# Editing a minibinder against a DinB family protein

The target is a DinB family protein from Chloroflexota.

Target sequence: MSELNHLANTIEQHFANSPASSFVHFVVVSDGLTGEQAAQVPGEQFNSIWAITNHMAFWMDYTRAALLDEDVDLIVWGMAEIGKGWPPLGAITDAAWQAARQCAMERCRAFAAVIRTLDSATLDEPQQRLSGGTPRQAIMAMYGHNCYHTAELLTVRHMQGLWVDHQWA

Starting binder: SARAKALKLLEEIKELLGGDEEKAQQVQDVIDKEFPDPDIENNDEAFRKLMKFIQRLDPDFFYDLMQ

Predicted structure:
């Protein structure tokens, strides 16, 4: 299996899938929530589960575009004014939450798909669009960012008394 | 208006750019080109062009702006 396939599989497995692992992933942590539970802000300085979900989805879309030397359309993300990487919530409904959850997983799959199309010879070559970072660094940074915010999401879930029903968490 | 919103965004950009007058002027020039009419309330096409420009102006800055 190529290095690009390994990187792409790791990104996808540790977000949109539920492999055997030492920690839980987004697909598990986000499961079984209502729109109101996802939108609940546990305190003034906290993000809701839904906001964290949108944030990860947006940054995967941005990183995907940057790897292709393309631009992200901020209007698609509802950020026509400020757009601080935290796409706003719509109406607080179960359907809208499930759409946002599915969107995040689809953005992860799209990110993984782009990784598989890269030229492995460029994986360690600095690129201006990545602020002088390499594609490998950007991919690994996104992996860490997804794990980082999934842990935040899990914490907010636990603050609501909604324990994850998995032996690894 | 769309132009007023873009100029407000530029003021935020100036603070984040820490006094980089050249980059601030480049953003102003794009606003003058793409938002010439002060009476238009909404201009998604112009906003897309502005944000495409900002995404490429300074990748570190765009990352900080979107934080």
């Amino acid at each position: 299996m190529s290095e690009l396939n390994h990187l792409a599989n790791t990104i996808e497995q540790h977000f949109a899938n539920s492999p055997a692992s030492s920690f839980v992933h987004f697909v598990v942590v986000s499961d079984g929530l209502t729109g109101e539970q996802a939108a609940q802000v546990p305190g003034e300085q906290f993000n809701s589960i839904w906001a964290i979900t949108n944030h990860m989805a947006f940054w995967m879309d941005y990183t995907r575009a940057a790897l292709l030397d393309e631009d992200v359309d901020l209007i698609v993300w509802g950020m026509a004014e400020i757009g601080k990487g935290w796409p706003p919530l719509g109406a607080i409904t179960d359907a809208a939450w499930q759409a946002a959850r599915q969107c995040a997983m689809e953005r992860c799959r799209a990110f993984a798909a782009v990784i598989r199309t890269l030229d492995s010879a460029t994986l360690d070559e600095p690129q201006q669009r990545l602020s002088g970072g390499t594609p490998r660094q950007a991919i690994m940074a996104m992996y860490g960012h997804n794990c980082y915010h999934t842990a935040e999401l899990l914490t907010v879930r636990h603050m609501q008394g909604l324990w994850v029903d998995h032996q690894w968490a | 208006s769309a132009r007023a919103k873009a100029l407000k965004l530029l003021e935020e950009i100036k603070e984040l750019l820490g006094g980089d007058e050249e980059k601030a002027q480049q953003v102003q020039d794009v606003i003058d080109k793409e938002f010439p009419d002060p009476d238009i309330e909404n201009n998604d096409e112009a906003f897309r062009k502005l944000m495409k420009f900002i995404q490429r102006l300074d990748p570190d800055f765009f990352y900080d702006l979107m934080q």

All structures and outcomes here are computed predictions, and none has been checked by experiment.

## Arg48Glu

What happens when Arg48Glu reverses a charge in the binder's third helix? The result is a predicted loss, so the starting design stays. Arg48 lies against target Ile75 and forms a salt bridge with target Asp73. The mutant cannot be placed reliably, but glutamate would plausibly repel that aspartate.

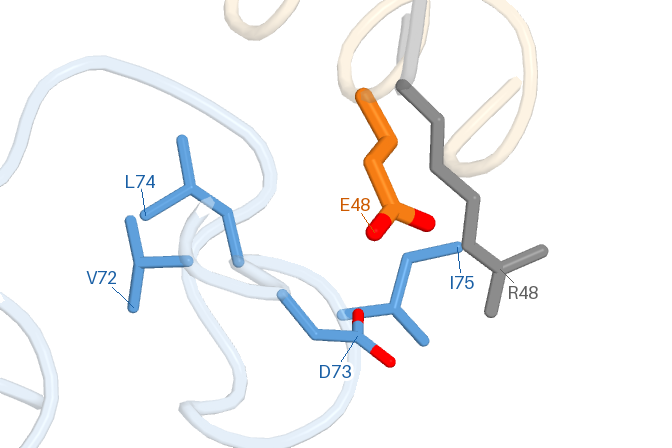
Arg48Glu beside target Asp73 and Ile75, with the old side chain gray, the new one orange and target residues blue. In every panel, a dashed line is a polar contact in that particular model; a bond that most other predictions lack is treated as absent in the text.

## Met51His

How does Met51His, a turn further along, fare? It brings a predicted gain and is carried forward. Methionine touches only target Leu74, whereas histidine also reaches Ile75 and Ala80 and hydrogen-bonds to the Ala80 backbone. These additions seem to outweigh a lost backbone hydrogen bond between binder Asp60 and target Ser131.

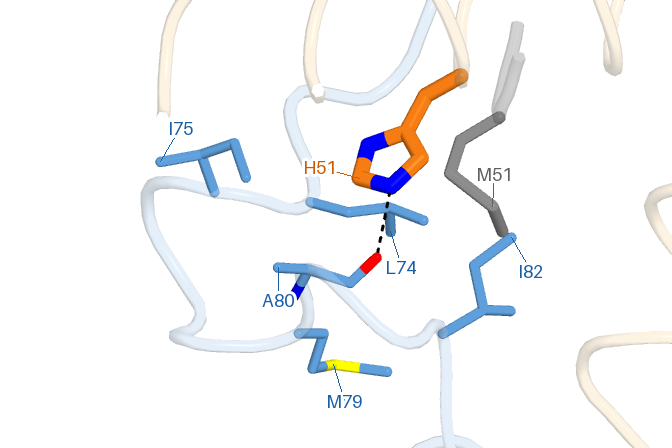
Met51His beside target Leu74, Ile75 and Ala80.

## Asp44Glu, His51Phe and Phe61Ala

What if Asp44Glu and His51Phe in helix 3 arrive with Phe61Ala in helix 4? Together they give a predicted gain, and all are kept. Glu44 meets target Ile75 as aspartate did. Phe51 retains histidine's neighbors without its hydrogen bond, and binder position 61 has no steady target contact either way. Elsewhere, binder Phe62 gains target Val72, while binder Pro59 leaves target Gln128. No single edit can take the credit.

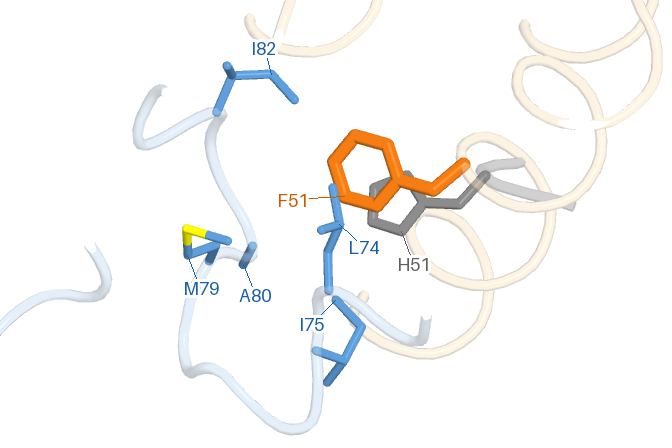
His51Phe beside target Leu74, Ile75 and Ala80.

## Met66Leu

Does Met66Leu, near the end of helix 4, change anything? A predicted gain makes this mutant the best design so far. Leucine keeps methionine's contacts with target Phe58, Trp59 and Leu74 and the backbone hydrogen bond to Gly85, and adds target Tyr62 and Ile82. Its branched shape may fit this hydrophobic patch more snugly. Target Lys84 also gains a salt bridge with binder Glu12 and a hydrogen bond with the backbone of binder Leu65.

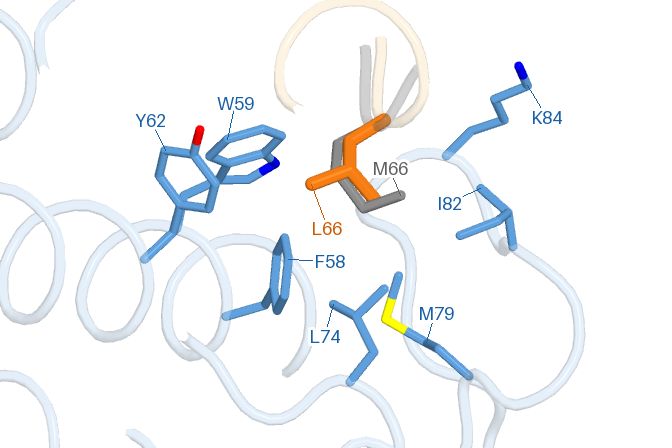
Met66Leu among target Phe58, Trp59, Tyr62 and Ile82.

## Phe51Ile

What comes of trading a ring for a branched chain with Phe51Ile? The prediction is essentially unchanged, and Phe51 stays. Isoleucine holds target Leu74 and Ile82 but gives up Ile75 and Ala80, and binder Glu12 loses its salt bridge. Apparently, phenylalanine's wider nonpolar contact adds little here.

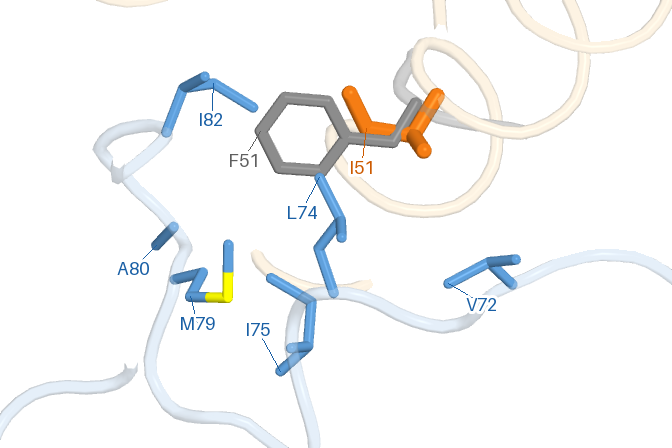
Phe51Ile beside target Leu74, Ile75, Ala80 and Ile82.

## Gln55Ile

And isoleucine later in helix 3, as Gln55Ile? The predicted loss is large, and the edit is dropped. Glutamine rests against target Asp71 and Val72 and hydrogen-bonds to the Val72 backbone. Isoleucine's side chain cannot make that bond, which may be why the mutant has no dependable modelled position on the target.

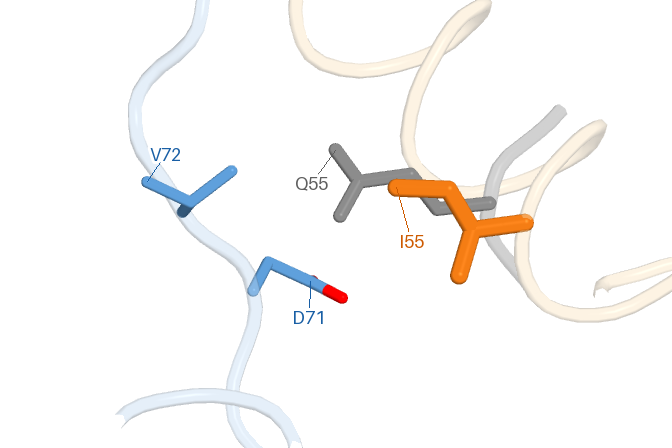
Gln55Ile beside target Asp71 and Val72.

## Phe51His

What does Phe51His do, returning histidine to a binder that has since changed? It yields a predicted gain and is kept. Both rings touch target Leu74, Ile75, Ala80 and Ile82, but histidine restores the hydrogen bond to the Ala80 backbone, a likely advantage. Binder Phe47 also gains target Ile75 and Ala80, and binder Phe62 gains target Ile82, although the Glu12 and Leu65 links to target Lys84 lapse. The earlier triple mutant may therefore have gained despite His51Phe.

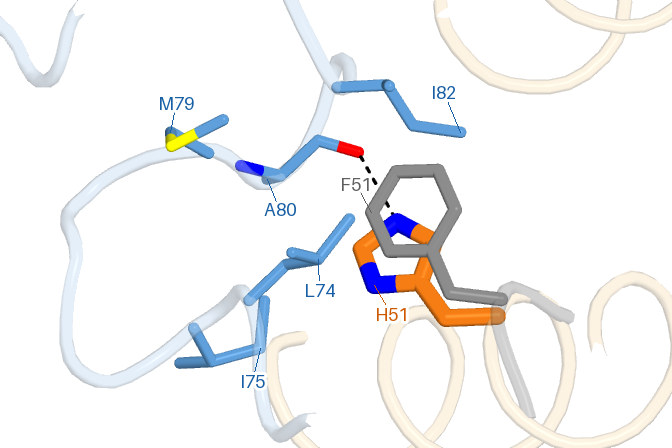
Phe51His beside target Leu74, Ile75, Ala80 and Ile82.

## Leu9Ile

How much does Leu9Ile, a swap of isomers in helix 1, matter? It produces a predicted gain and joins the best design so far. Leucine touches target Ile82, while isoleucine reaches Glu81 too, and the backbone of binder Gln67 now hydrogen-bonds to target Lys84. Branching nearer the backbone may seat the helix better against this target loop.

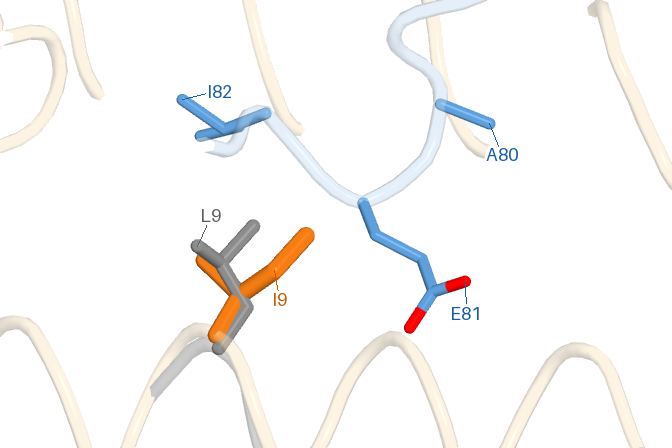
Leu9Ile beside target Ala80, Glu81 and Ile82.

## Lys52Asn

Where does Lys52Asn, in helix 3, leave the design? It causes a large predicted loss, so lysine remains. Lys52 lies against target Asp71, whereas no trustworthy complex emerges for the mutant. Short, neutral asparagine probably lacks the reach or charge that suits this acidic neighbor.

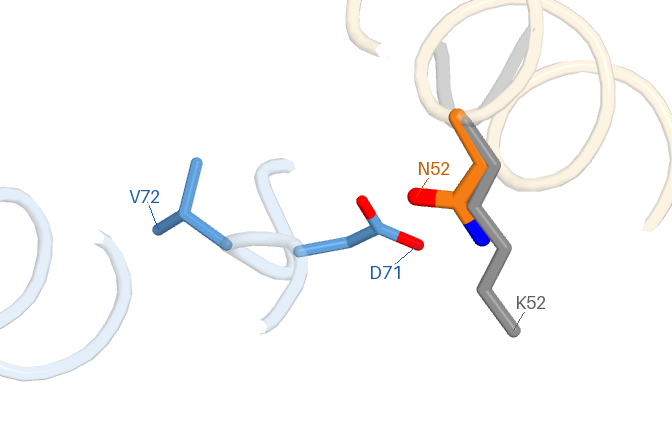
Lys52Asn, laid onto the earlier design's pose, beside target Asp71 and Val72.

## Leu7Gln, Ala46Gly and His51Tyr

What about Leu7Gln in helix 1 with Ala46Gly and His51Tyr in helix 3? This is a predicted loss, and none is kept. Binder positions 7 and 46 make no steady target contact before or after. Tyr51 still hydrogen-bonds to target Ala80 but loses Ile75 and Ile82, and binder Leu66 also loses target Ile82, while the links to target Lys84 rearrange. Tyrosine may be too bulky, or the other edits may loosen the fold, since glycine tends to destabilize helices. Their effects cannot be separated.

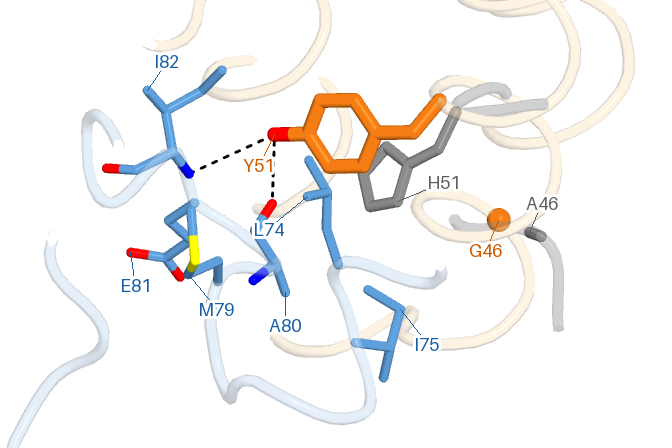
His51Tyr and Ala46Gly with target Leu74, Ile75, Ala80 and Ile82.

## Phe62Val

How does the binder respond to Phe62Val in helix 4? A large predicted loss follows, and phenylalanine stays. Its ring spans target Tyr62, Val72 and Leu74, while the mutant's placement is uncertain. Valine is also hydrophobic but is probably too short to bridge those residues.

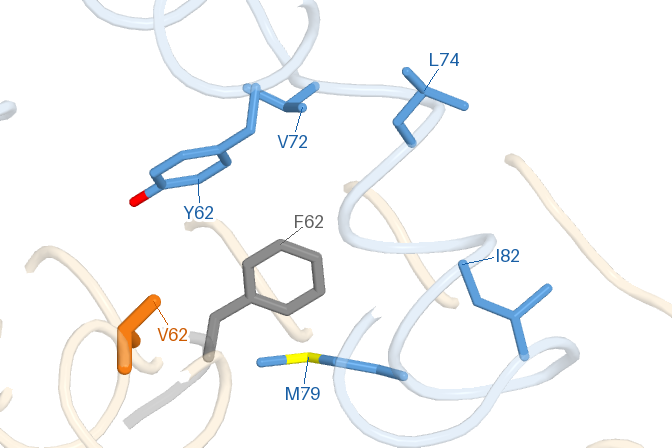
Binder Phe62Val beside target Tyr62, Val72 and Leu74.

## Leu65Ala

What is the effect of Leu65Ala, a turn along the same helix? It is set aside with a large predicted loss. Leucine sits against target Ile82, whereas alanine only grazes Ile82, Gly83 and Lys84. The hydrogen bonds from binder Gln55 to target Val72 and from binder Asp60 to target Ser131 also vanish, suggesting that leucine steadies the wider interface.

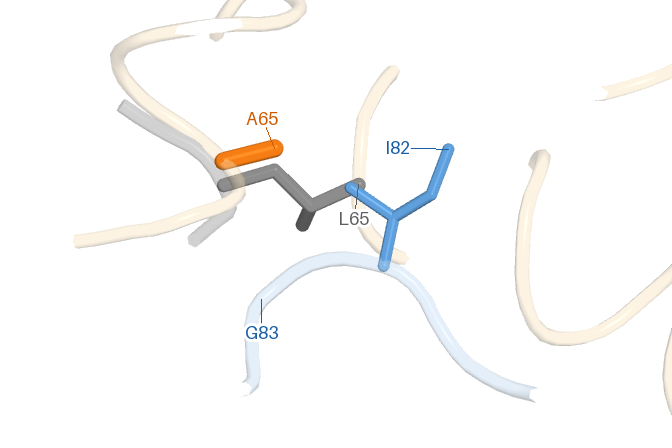
Leu65Ala beside target Ile82 and Gly83.

## Glu44Leu, His51Phe and Ile54Leu

Do Glu44Leu, His51Phe and Ile54Leu, all in helix 3, help or hurt? They bring a large predicted loss and are discarded. Beforehand, Glu44 touches target Ile75, His51 bonds to target Ala80, and Ile54 has no steady target partner. Afterward, the arrangement is too uncertain to read. Phenylalanine has already trailed histidine at position 51, so it probably contributes, but each edit's share is unknown.

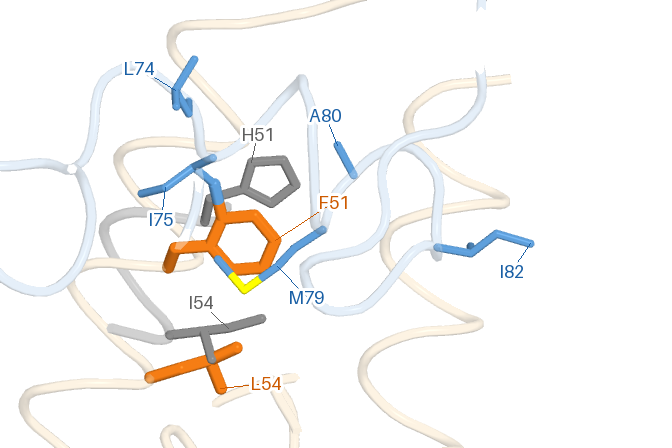
His51Phe and Ile54Leu with target Leu74, Ile75, Ala80 and Ile82.

## Leu66Tyr

What follows when Leu66Tyr adds a ring to helix 4? The mutant shows a large predicted loss, so leucine is retained. Tyrosine keeps target Trp59, Ile82 and the backbone bond to Gly85, but exchanges Phe58 and Tyr62 for Leu74, Met79 and Gly83. Binder His51 also loses target Ile82. The larger, more polar side chain seems unable to settle where leucine does.

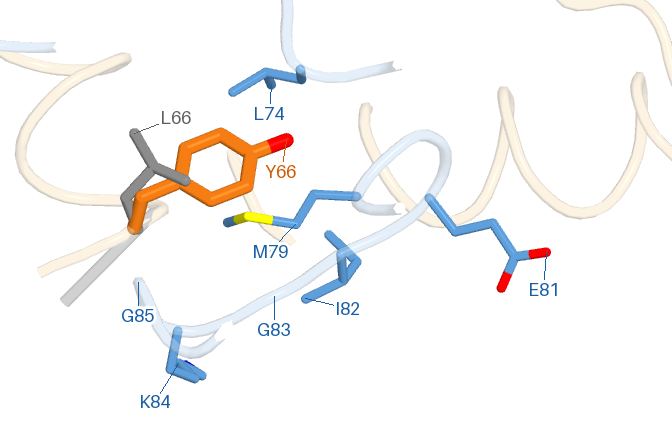
Leu66Tyr beside target Leu74, Met79, Ile82 and Gly85.

## Arg56His

How does Arg56His, late in helix 3, compare? The outcome is a large predicted loss, and arginine stays. Arg56 forms a salt bridge with target Asp71, but histidine finds no steady partner, probably because it is shorter and mostly uncharged. Binder Ile9 also loses target Glu81, and binder His51 loses target Ile75 and Ile82.

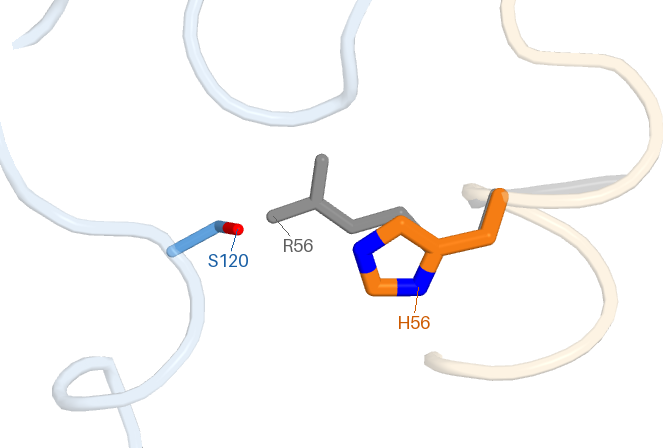
Arg56His, with the old binder laid onto the new pose and target Ser120 drawn.

## Lys52Arg

What does Lys52Arg do in the same helix? The prediction holds about level, so lysine stays. Both side chains lie against target Asp71. Set beside the asparagine mutant, this suggests that either long, positive side chain serves here.

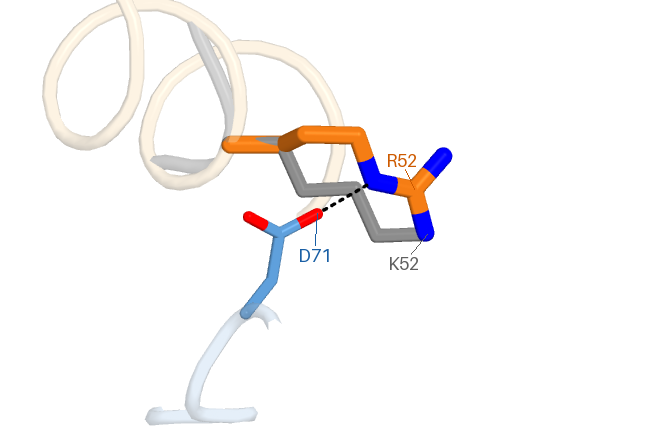
Lys52Arg beside target Asp71.

## Leu9Ile, Asp44Glu, Met51His, Phe61Ala and Met66Leu together

The overall best design carries these five edits. It shows a large predicted gain over the start, with a confidently modelled interface.

Final binder: SARAKALKILEEIKELLGGDEEKAQQVQDVIDKEFPDPDIENNEEAFRKLHKFIQRLDPDAFYDLLQ

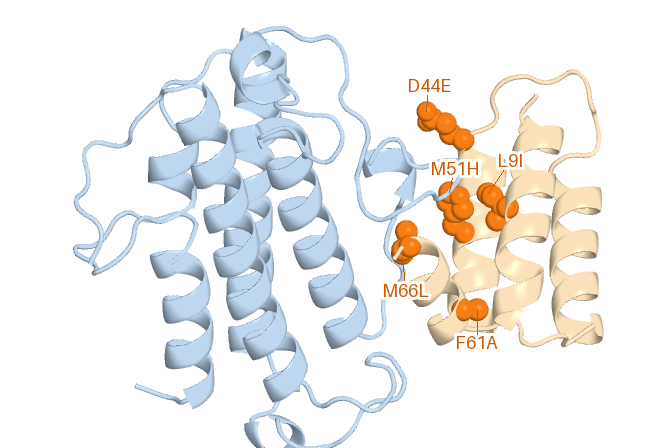
The whole final complex, with the target pale blue, the binder pale orange and side chains that differ from the start as orange spheres.

So what does this target want from a binder? Along its acidic loop at Asp71 and Asp73, the predictions favor long, positive binder side chains: arginine at 48 and 56, and lysine or arginine at 52. They also favor side chains that hydrogen-bond to the target's backbone, as binder Gln55 does at Val72 and binder His51 at Ala80.

For the target's hydrophobic surface, they favor particular shapes: a phenylalanine ring at binder position 62, leucine at 66 against the target's aromatic residues, and binder Ile9 and Leu65 against target Ile82. The individual value of binder Glu44 and Ala61 remains unknown.

The predictions argue against reversing or removing those positive charges, making binder position 55 nonpolar, replacing His51 with a purely hydrophobic residue, shrinking Phe62 or Leu65, and enlarging Leu66 to tyrosine.